# Mutational analysis of a minibinder against a Coat F domain-containing protein

The target is a Coat F domain-containing protein.

Target sequence: MQITLSQKERLLLEDLKSHEEICILKYSNYANQAQDTQLKQLCKNNEQIERTHLDTINQLLNGTVPQMNQQQNQNSTQTPEVAKQTPSNISDKDICSDLLMAEKYVSGTYDTAIFEFKDTEVRDVLNHIQKEEQKHGESIFKYMESKGMYNVQ

Starting binder sequence: DALKEIFRRLLDVIRGGGDEDALRAIREELRGFDTDDVRDAFIQTFATNMFNETQLRAAFEFHREVFLDQ

The two are predicted to dock like this:
């Protein structure tokens, strides 16, 4: 499907693109720095999905609206990675806390941006990505809960 | 590298409470650079640093002001 973006819509997509690139780098770096292999795998899985988000935003910037139902399932398309221990001054709890806050703010950025697009199909794509960011936050929350990293009571 | 130093100062300002006059001065300095270079510096800086919630909010707002001209 082809679309024509306004200048404002283009600037908003460039903003979202920057945030996706930040997330990709954070997940990639934290996958190397995390000590627990389950957390390393979580970071790699989320990185993979963030890369599909970046590709989707690039397609929108090129005037193409992709089909989202082919890339939505993070559980079935994950690329497993062999566990790798990396010495670090950063705790796994610190990693989780930083990622959870990053996902919260990126989701808020999508929420604000969605209201500025004229094409329903573009809004639906951005909303789909926003939902996936919230699922990343849920995965991190559930991991932290399973490890007793914060008080849920 | 001039952009590296500017972003080091940005981090210091954000971590020091986000003084508005200091942030405005940094925004003006960044206007003299290529937009793609500034964007790459933002990405590298924000991807490699941890922030508390107040600092992260300031960082996101500064990013929007630089690229969306608020």

All structures and binding outcomes described here are computational predictions, not measurements.

## 1. Arg39 to Lys and Met50 to Ile

In the starting binder, which is the initial baseline, Arg39 in helix 3 hydrogen-bonds to target Ser18, and loop residue Met50 lies against target Tyr30, Ile90, Asp94 and Asp98. Mutating Arg39 to Lys and Met50 to Ile gives a variant that ranks lower and is set aside. Lys39 trades the hydrogen bond for a salt bridge to target Glu14, while Ile50 reaches only Ile90 and Asp98. Either change could be responsible.

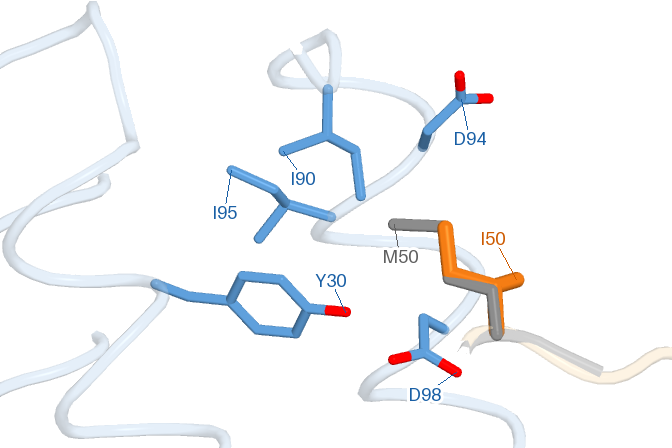
Binder Met50 (gray) to Ile (orange), with target Tyr30, Ile90, Asp94, Ile95 and Asp98 in blue. In every panel, a dashed line is a polar contact in that particular model; the description keeps to bonds found in a majority of the models.

## 2. Met50 to Asn and Glu53 to Gln

This variant pairs Met50 to Asn, at the same loop site, with Glu53 to Gln in helix 4. Glu53 touches target Met101 and Tyr105 and forms a salt bridge with target Lys104. The pair ranks far lower and is discarded. Asn50 contacts only target Asp98, and Gln53 only Met101. Reduced nonpolar packing and the missing charge pair may both contribute.

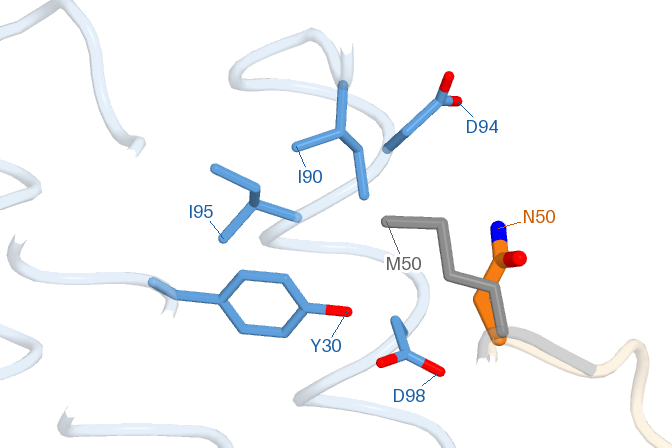
Binder Met50 to Asn, beside target Tyr30, Ile90, Asp94 and Asp98.

## 3. Arg39 to Gln

Arg39 to Gln alters the helix 3 residue that both rests on and hydrogen-bonds to target Ser18. The mutation is predicted to be very harmful, so arginine stays. Gln39 keeps the hydrogen bond, but neither it nor binder Ile43 packs against Ser18, and binder Arg57 loses contact with target Tyr105. Arginine's length or positive charge apparently supplies something that the hydrogen bond alone does not.

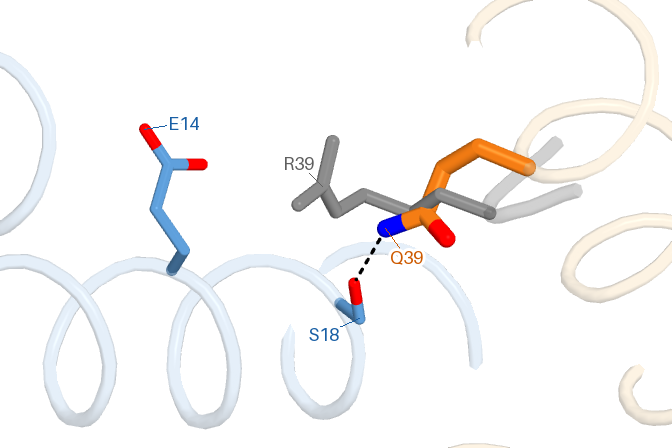
Binder Arg39 to Gln, with target Glu14 and Ser18.

## 4. Gln44 to Leu

Gln44, in binder helix 3, only grazes target Leu25. With leucine in its place the design ranks lower, and the baseline stands. Leu44 makes no consistent contact with the target, so the contacts offer no clear explanation.

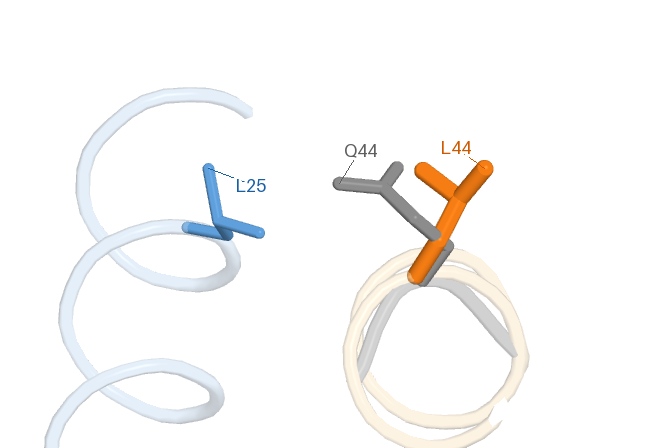
Binder Gln44 to Leu, near target Leu25.

## 5. Glu53 to Tyr

Glu53 to Tyr puts an aromatic ring where the binder's glutamate pairs with target Lys104 and touches target Met101 and Tyr105. The variant ranks about level with the baseline and is not adopted. Tyr53 lies against the same residues without the salt bridge. Packing by the ring may offset the lost charge pair, although contacts elsewhere also shift.

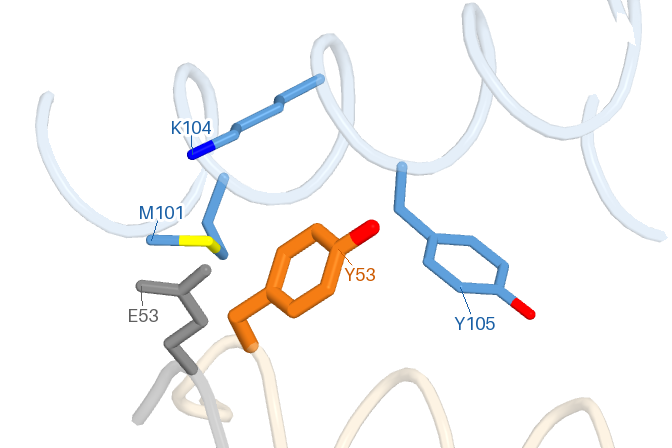
Binder Glu53 to Tyr, with target Met101, Lys104 and Tyr105.

## 6. Ala47 to Met

Ala47 to Met lengthens a helix 3 side chain whose methyl group sits against target Ile22 and Leu25. This variant ranks far lower and is dropped. Its placement on the target cannot be predicted reliably, leaving no new contacts to interpret. One plausible cause is that the helix lies too close to the target here to admit a long side chain.

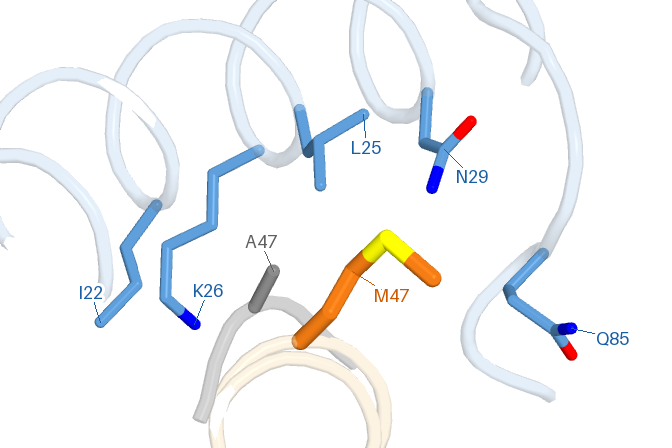
Binder Ala47 to Met, with target Ile22, Leu25, Lys26 and Asn29.

## 7. Met50 to Pro

Met50 to Pro places a rigid ring in the binder loop, where methionine spans target Tyr30, Ile90, Asp94 and Asp98. The mutation is predicted to be harmful and is not kept. Pro50 retains Ile90 and Asp98 but loses Tyr30 and Asp94, as isoleucine does. Shorter reach is a likely cause, perhaps compounded by proline's constraint on the backbone.

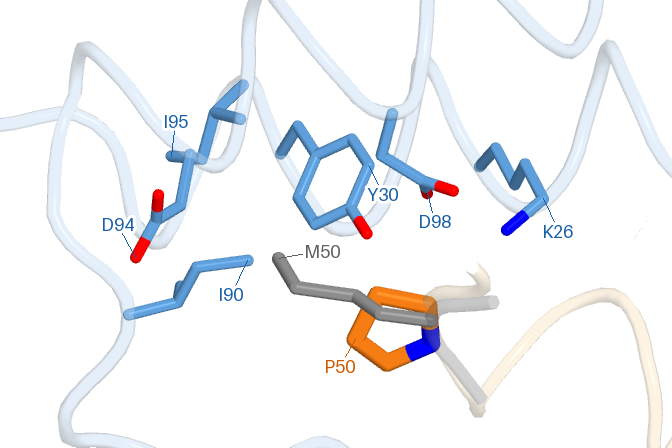
Binder Met50 to Pro, with target Lys26, Tyr30, Ile90, Asp94 and Asp98.

## 8. Ala47 to Trp and Phe51 to Asn

Ala47 to Trp, facing target Ile22 and Leu25, is combined with Phe51 to Asn, at a loop position in marginal contact with target Asp98 and Met101. The result ranks far below the baseline, which is retained. No dependable model of the complex emerges. Crowding by tryptophan would agree with the result for Ala47 to Met, but the loss of Phe51 may also matter.

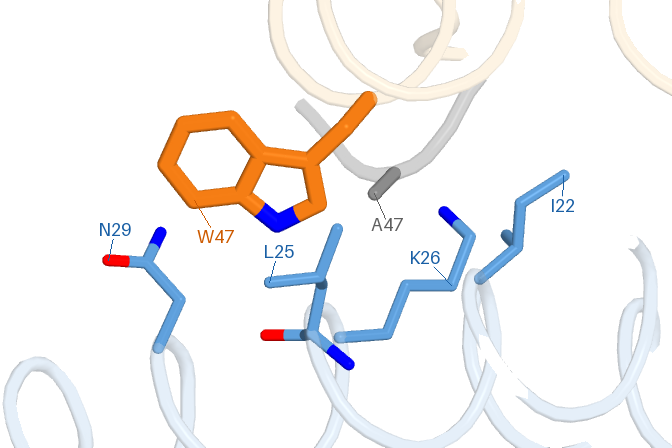
Binder Ala47 to Trp, with target Ile22, Leu25, Lys26 and Asn29.

## 9. Ala47 to Val

Ala47 to Val adds a small, branched side chain where the binder meets target Ile22 and Leu25. The variant ranks lower, so alanine remains. Val47 keeps these contacts and adds target Thr86. However, binder Asn49 loses its backbone hydrogen bond to target Lys26, and binder Met50 no longer touches target Tyr30. Even modest extra bulk seems to displace the adjoining loop.

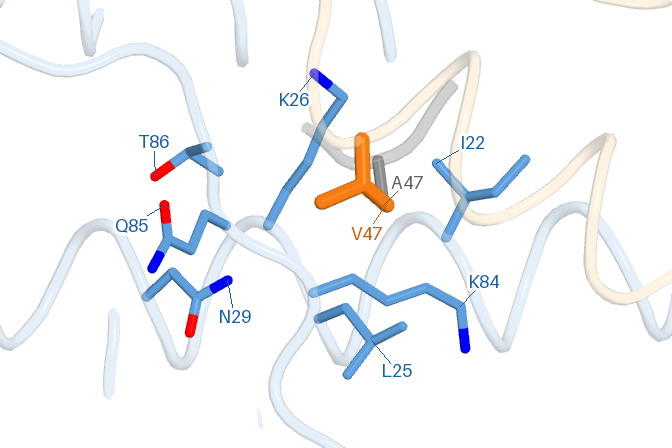
Binder Ala47 to Val, with target Ile22, Leu25, Lys26 and Thr86.

## 10. Met50 to Leu

Met50 to Leu preserves the nonpolar character of the binder residue lying across target Tyr30, Ile90, Asp94 and Asp98. It ranks below the baseline and is not carried forward. Leu50 touches only Ile90 and Asp98. Since leucine and methionine are similar in volume, the site probably favors methionine's longer, unbranched and more flexible shape.

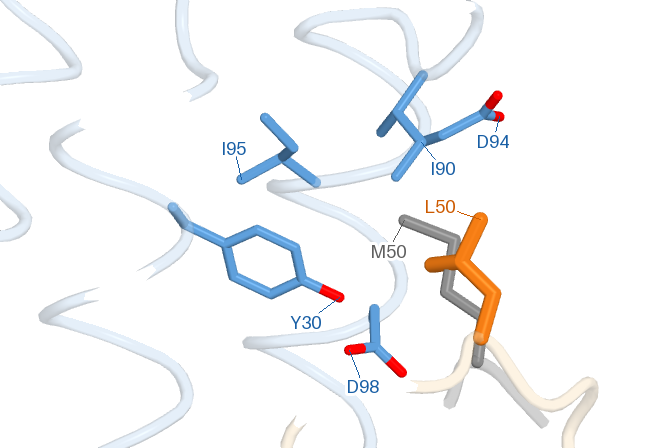
Binder Met50 to Leu, beside target Tyr30, Ile90, Asp94 and Asp98.

## 11. Phe46 to Met

Phe46, in binder helix 3, rests against target Ile22 and makes a backbone hydrogen bond to target Lys26. Phe46 to Met ranks far higher and becomes the new baseline.

Met46 preserves both interactions, while contacts around it shift. Binder Arg39 gains a salt bridge to target Glu21, though it also approaches the like-charged target Lys17, and binder Phe60 now reaches Ile22. Some contacts lapse, including that between binder Ala47 and Ile22. A flexible chain in place of the rigid ring may let the helices settle more favorably against the target.

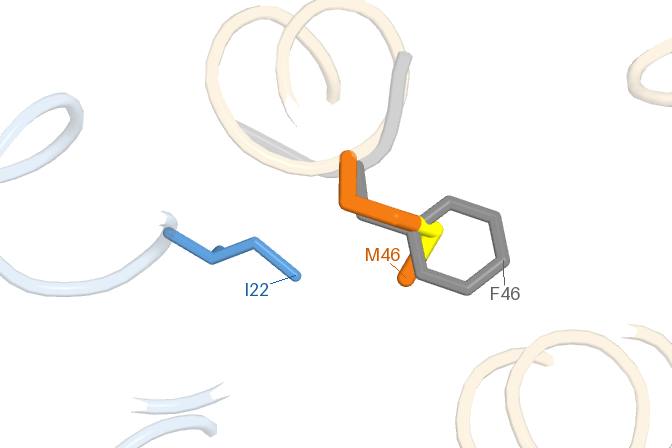
Binder Phe46 to Met, next to target Ile22.

## 12. Ala47 to Ile

In the baseline carrying Met46, binder Ala47 touches target Leu25. Ala47 to Ile is predicted to be strongly harmful and is rejected. Ile47 contacts target Ile22 as well as Leu25, but the backbone hydrogen bond from binder Asn49 to target Lys26 disappears, as it does with valine. Added nonpolar contact here appears to come at the expense of the loop's fit.

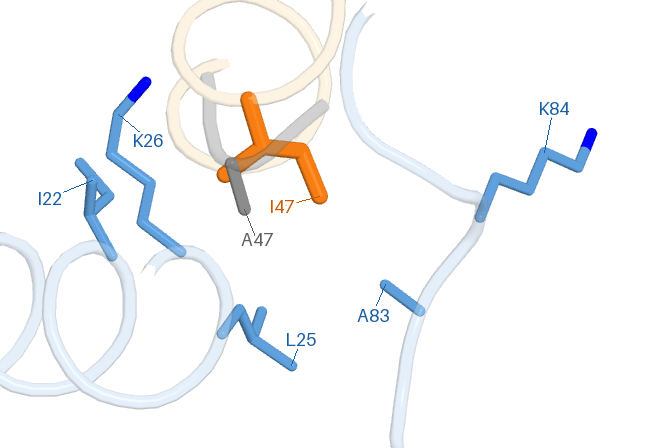
Binder Ala47 to Ile, with target Ile22, Leu25 and Lys26.

## 13. Leu56 to Met

Leu56 to Met changes a helix 4 residue seated against target Met101 and Tyr105. The ranking is essentially unchanged, and the baseline keeps leucine. Met56 holds these contacts and adds target Ala102, while binder Arg39 loses its salt bridge to target Glu21, among other shifts. This largely nonpolar patch seems to accept either side chain, with gains and losses roughly cancelling.

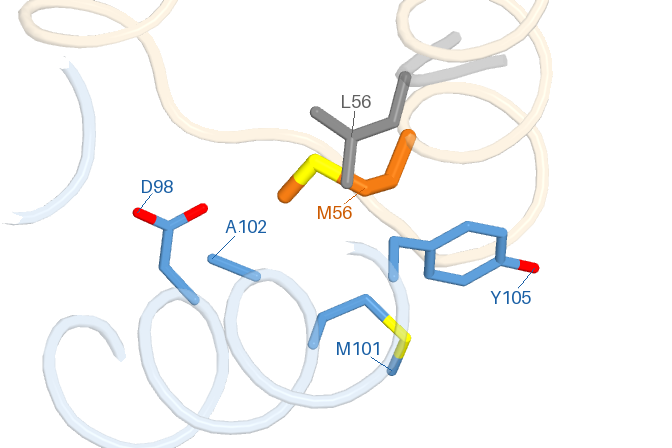
Binder Leu56 to Met, with target Asp98, Met101, Ala102 and Tyr105.

## 14. Met50 to Ala

Met50 to Ala trims to a methyl group the loop side chain that covers target Tyr30, Ile90, Asp94 and Asp98. This variant ranks lower, and methionine is retained. Ala50 touches only Asp98, and binder His63 loses a hydrogen bond to target Ser18. The result supports the inference that position 50 needs length to reach across this surface.

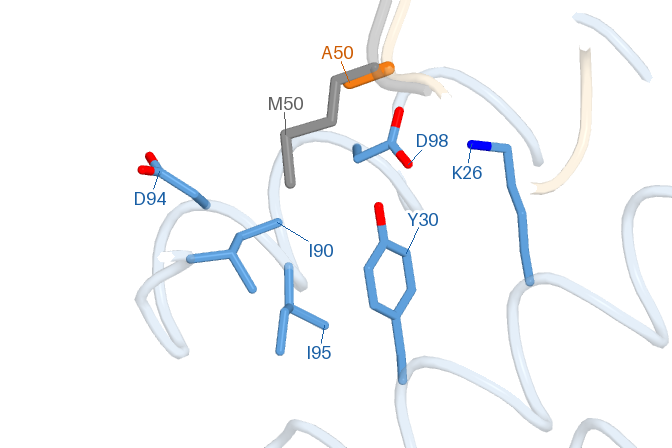
Binder Met50 to Ala, with target Lys26, Tyr30, Ile90, Asp94 and Asp98.

## 15. Leu68 to Tyr

Near the end of binder helix 4, Leu68 lies against target Leu11 and Asp15. Leu68 to Tyr is predicted to be harmless but brings no gain, so the baseline is unchanged. Tyr68 has no persistent contact with the target, which suggests that packing at this position contributes little.

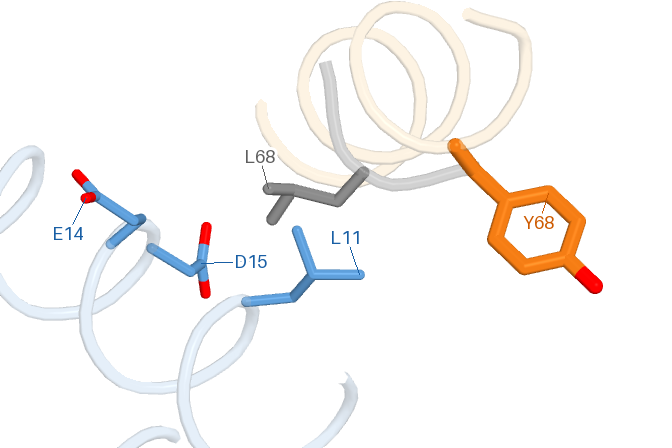
Binder Leu68 to Tyr, near target Leu11, Glu14 and Asp15.

## 16. Arg31 to Lys and Glu53 to His

Arg31 to Lys changes a helix 2 residue with no stable target contact. It is paired with Glu53 to His, where the baseline glutamate touches target Met101 and forms a salt bridge with target Lys104. Together the mutations are predicted to be helpful, and both enter the baseline.

Lys31 likewise makes no stable contact. His53 gives up the salt bridge and packs against Met101 and target Tyr105, while binder Arg64 gains packing against target Asp15. The histidine ring is a plausible contributor, but tyrosine makes similar contacts without benefit in variant 5, and neither mutation is tested alone.

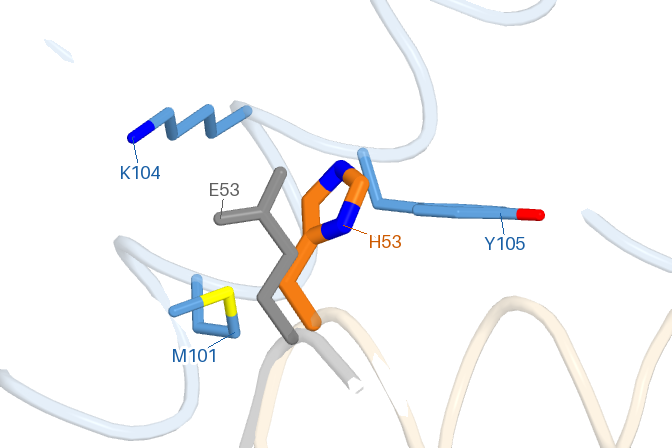
Binder Glu53 to His, with target Met101, Lys104 and Tyr105.

## Final design

The best design overall carries Arg31 to Lys, Phe46 to Met and Glu53 to His. It ranks far higher than the starting binder, and its interface is predicted with confidence.

Final binder sequence: DALKEIFRRLLDVIRGGGDEDALRAIREELKGFDTDDVRDAFIQTMATNMFNHTQLRAAFEFHREVFLDQ

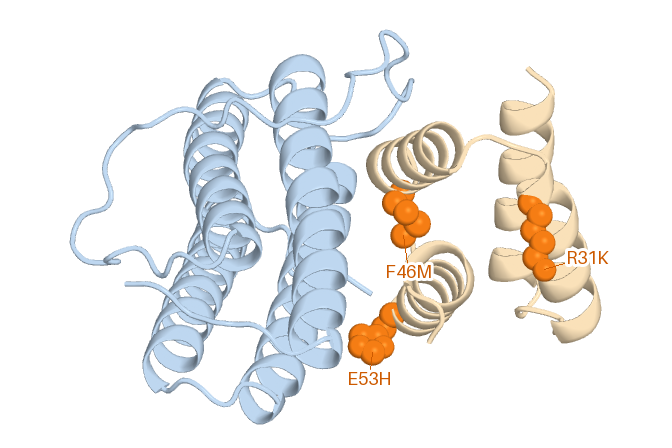
The final complex, with the target in pale blue, the binder in pale orange, and binder side chains Lys31, Met46 and His53 as orange spheres.

## What the target favors in a binder

Along binder helix 3, the predictions favor a close nonpolar fit to target Ile22 and Leu25, supplied by Ile43, Met46 and Ala47. Flexible methionine is strongly preferred to phenylalanine at position 46, and alanine ranks above every larger residue tried at 47. Arginine is favored at 39, where it can engage both target Ser18 and Glu21.

In the binder loop, the predictions favor long, unbranched Met50, which lies against target Asp94 and Asp98 in the final model. Backbone hydrogen bonds from binder positions 46 and 49 to target Lys26 also appear worth preserving.

Binder helix 4 is more tolerant where tested. Facing target Met101 and Tyr105, position 56 accepts leucine or methionine, and position 53 accepts glutamate or tyrosine, with histidine favored when accompanied by binder Lys31. Position 68 seems to matter little. Binder Phe60 lies against target His19, Ile22 and Tyr105, while binder His63 and Arg64 make polar contacts with target Ser18 and Asp15, respectively. Like Ile43, these residues are not mutated, so their importance is untested.

The predictions argue against adding bulk at binder position 47, shortening or branching the side chain at 50, and placing glutamine at 39 or leucine at 44.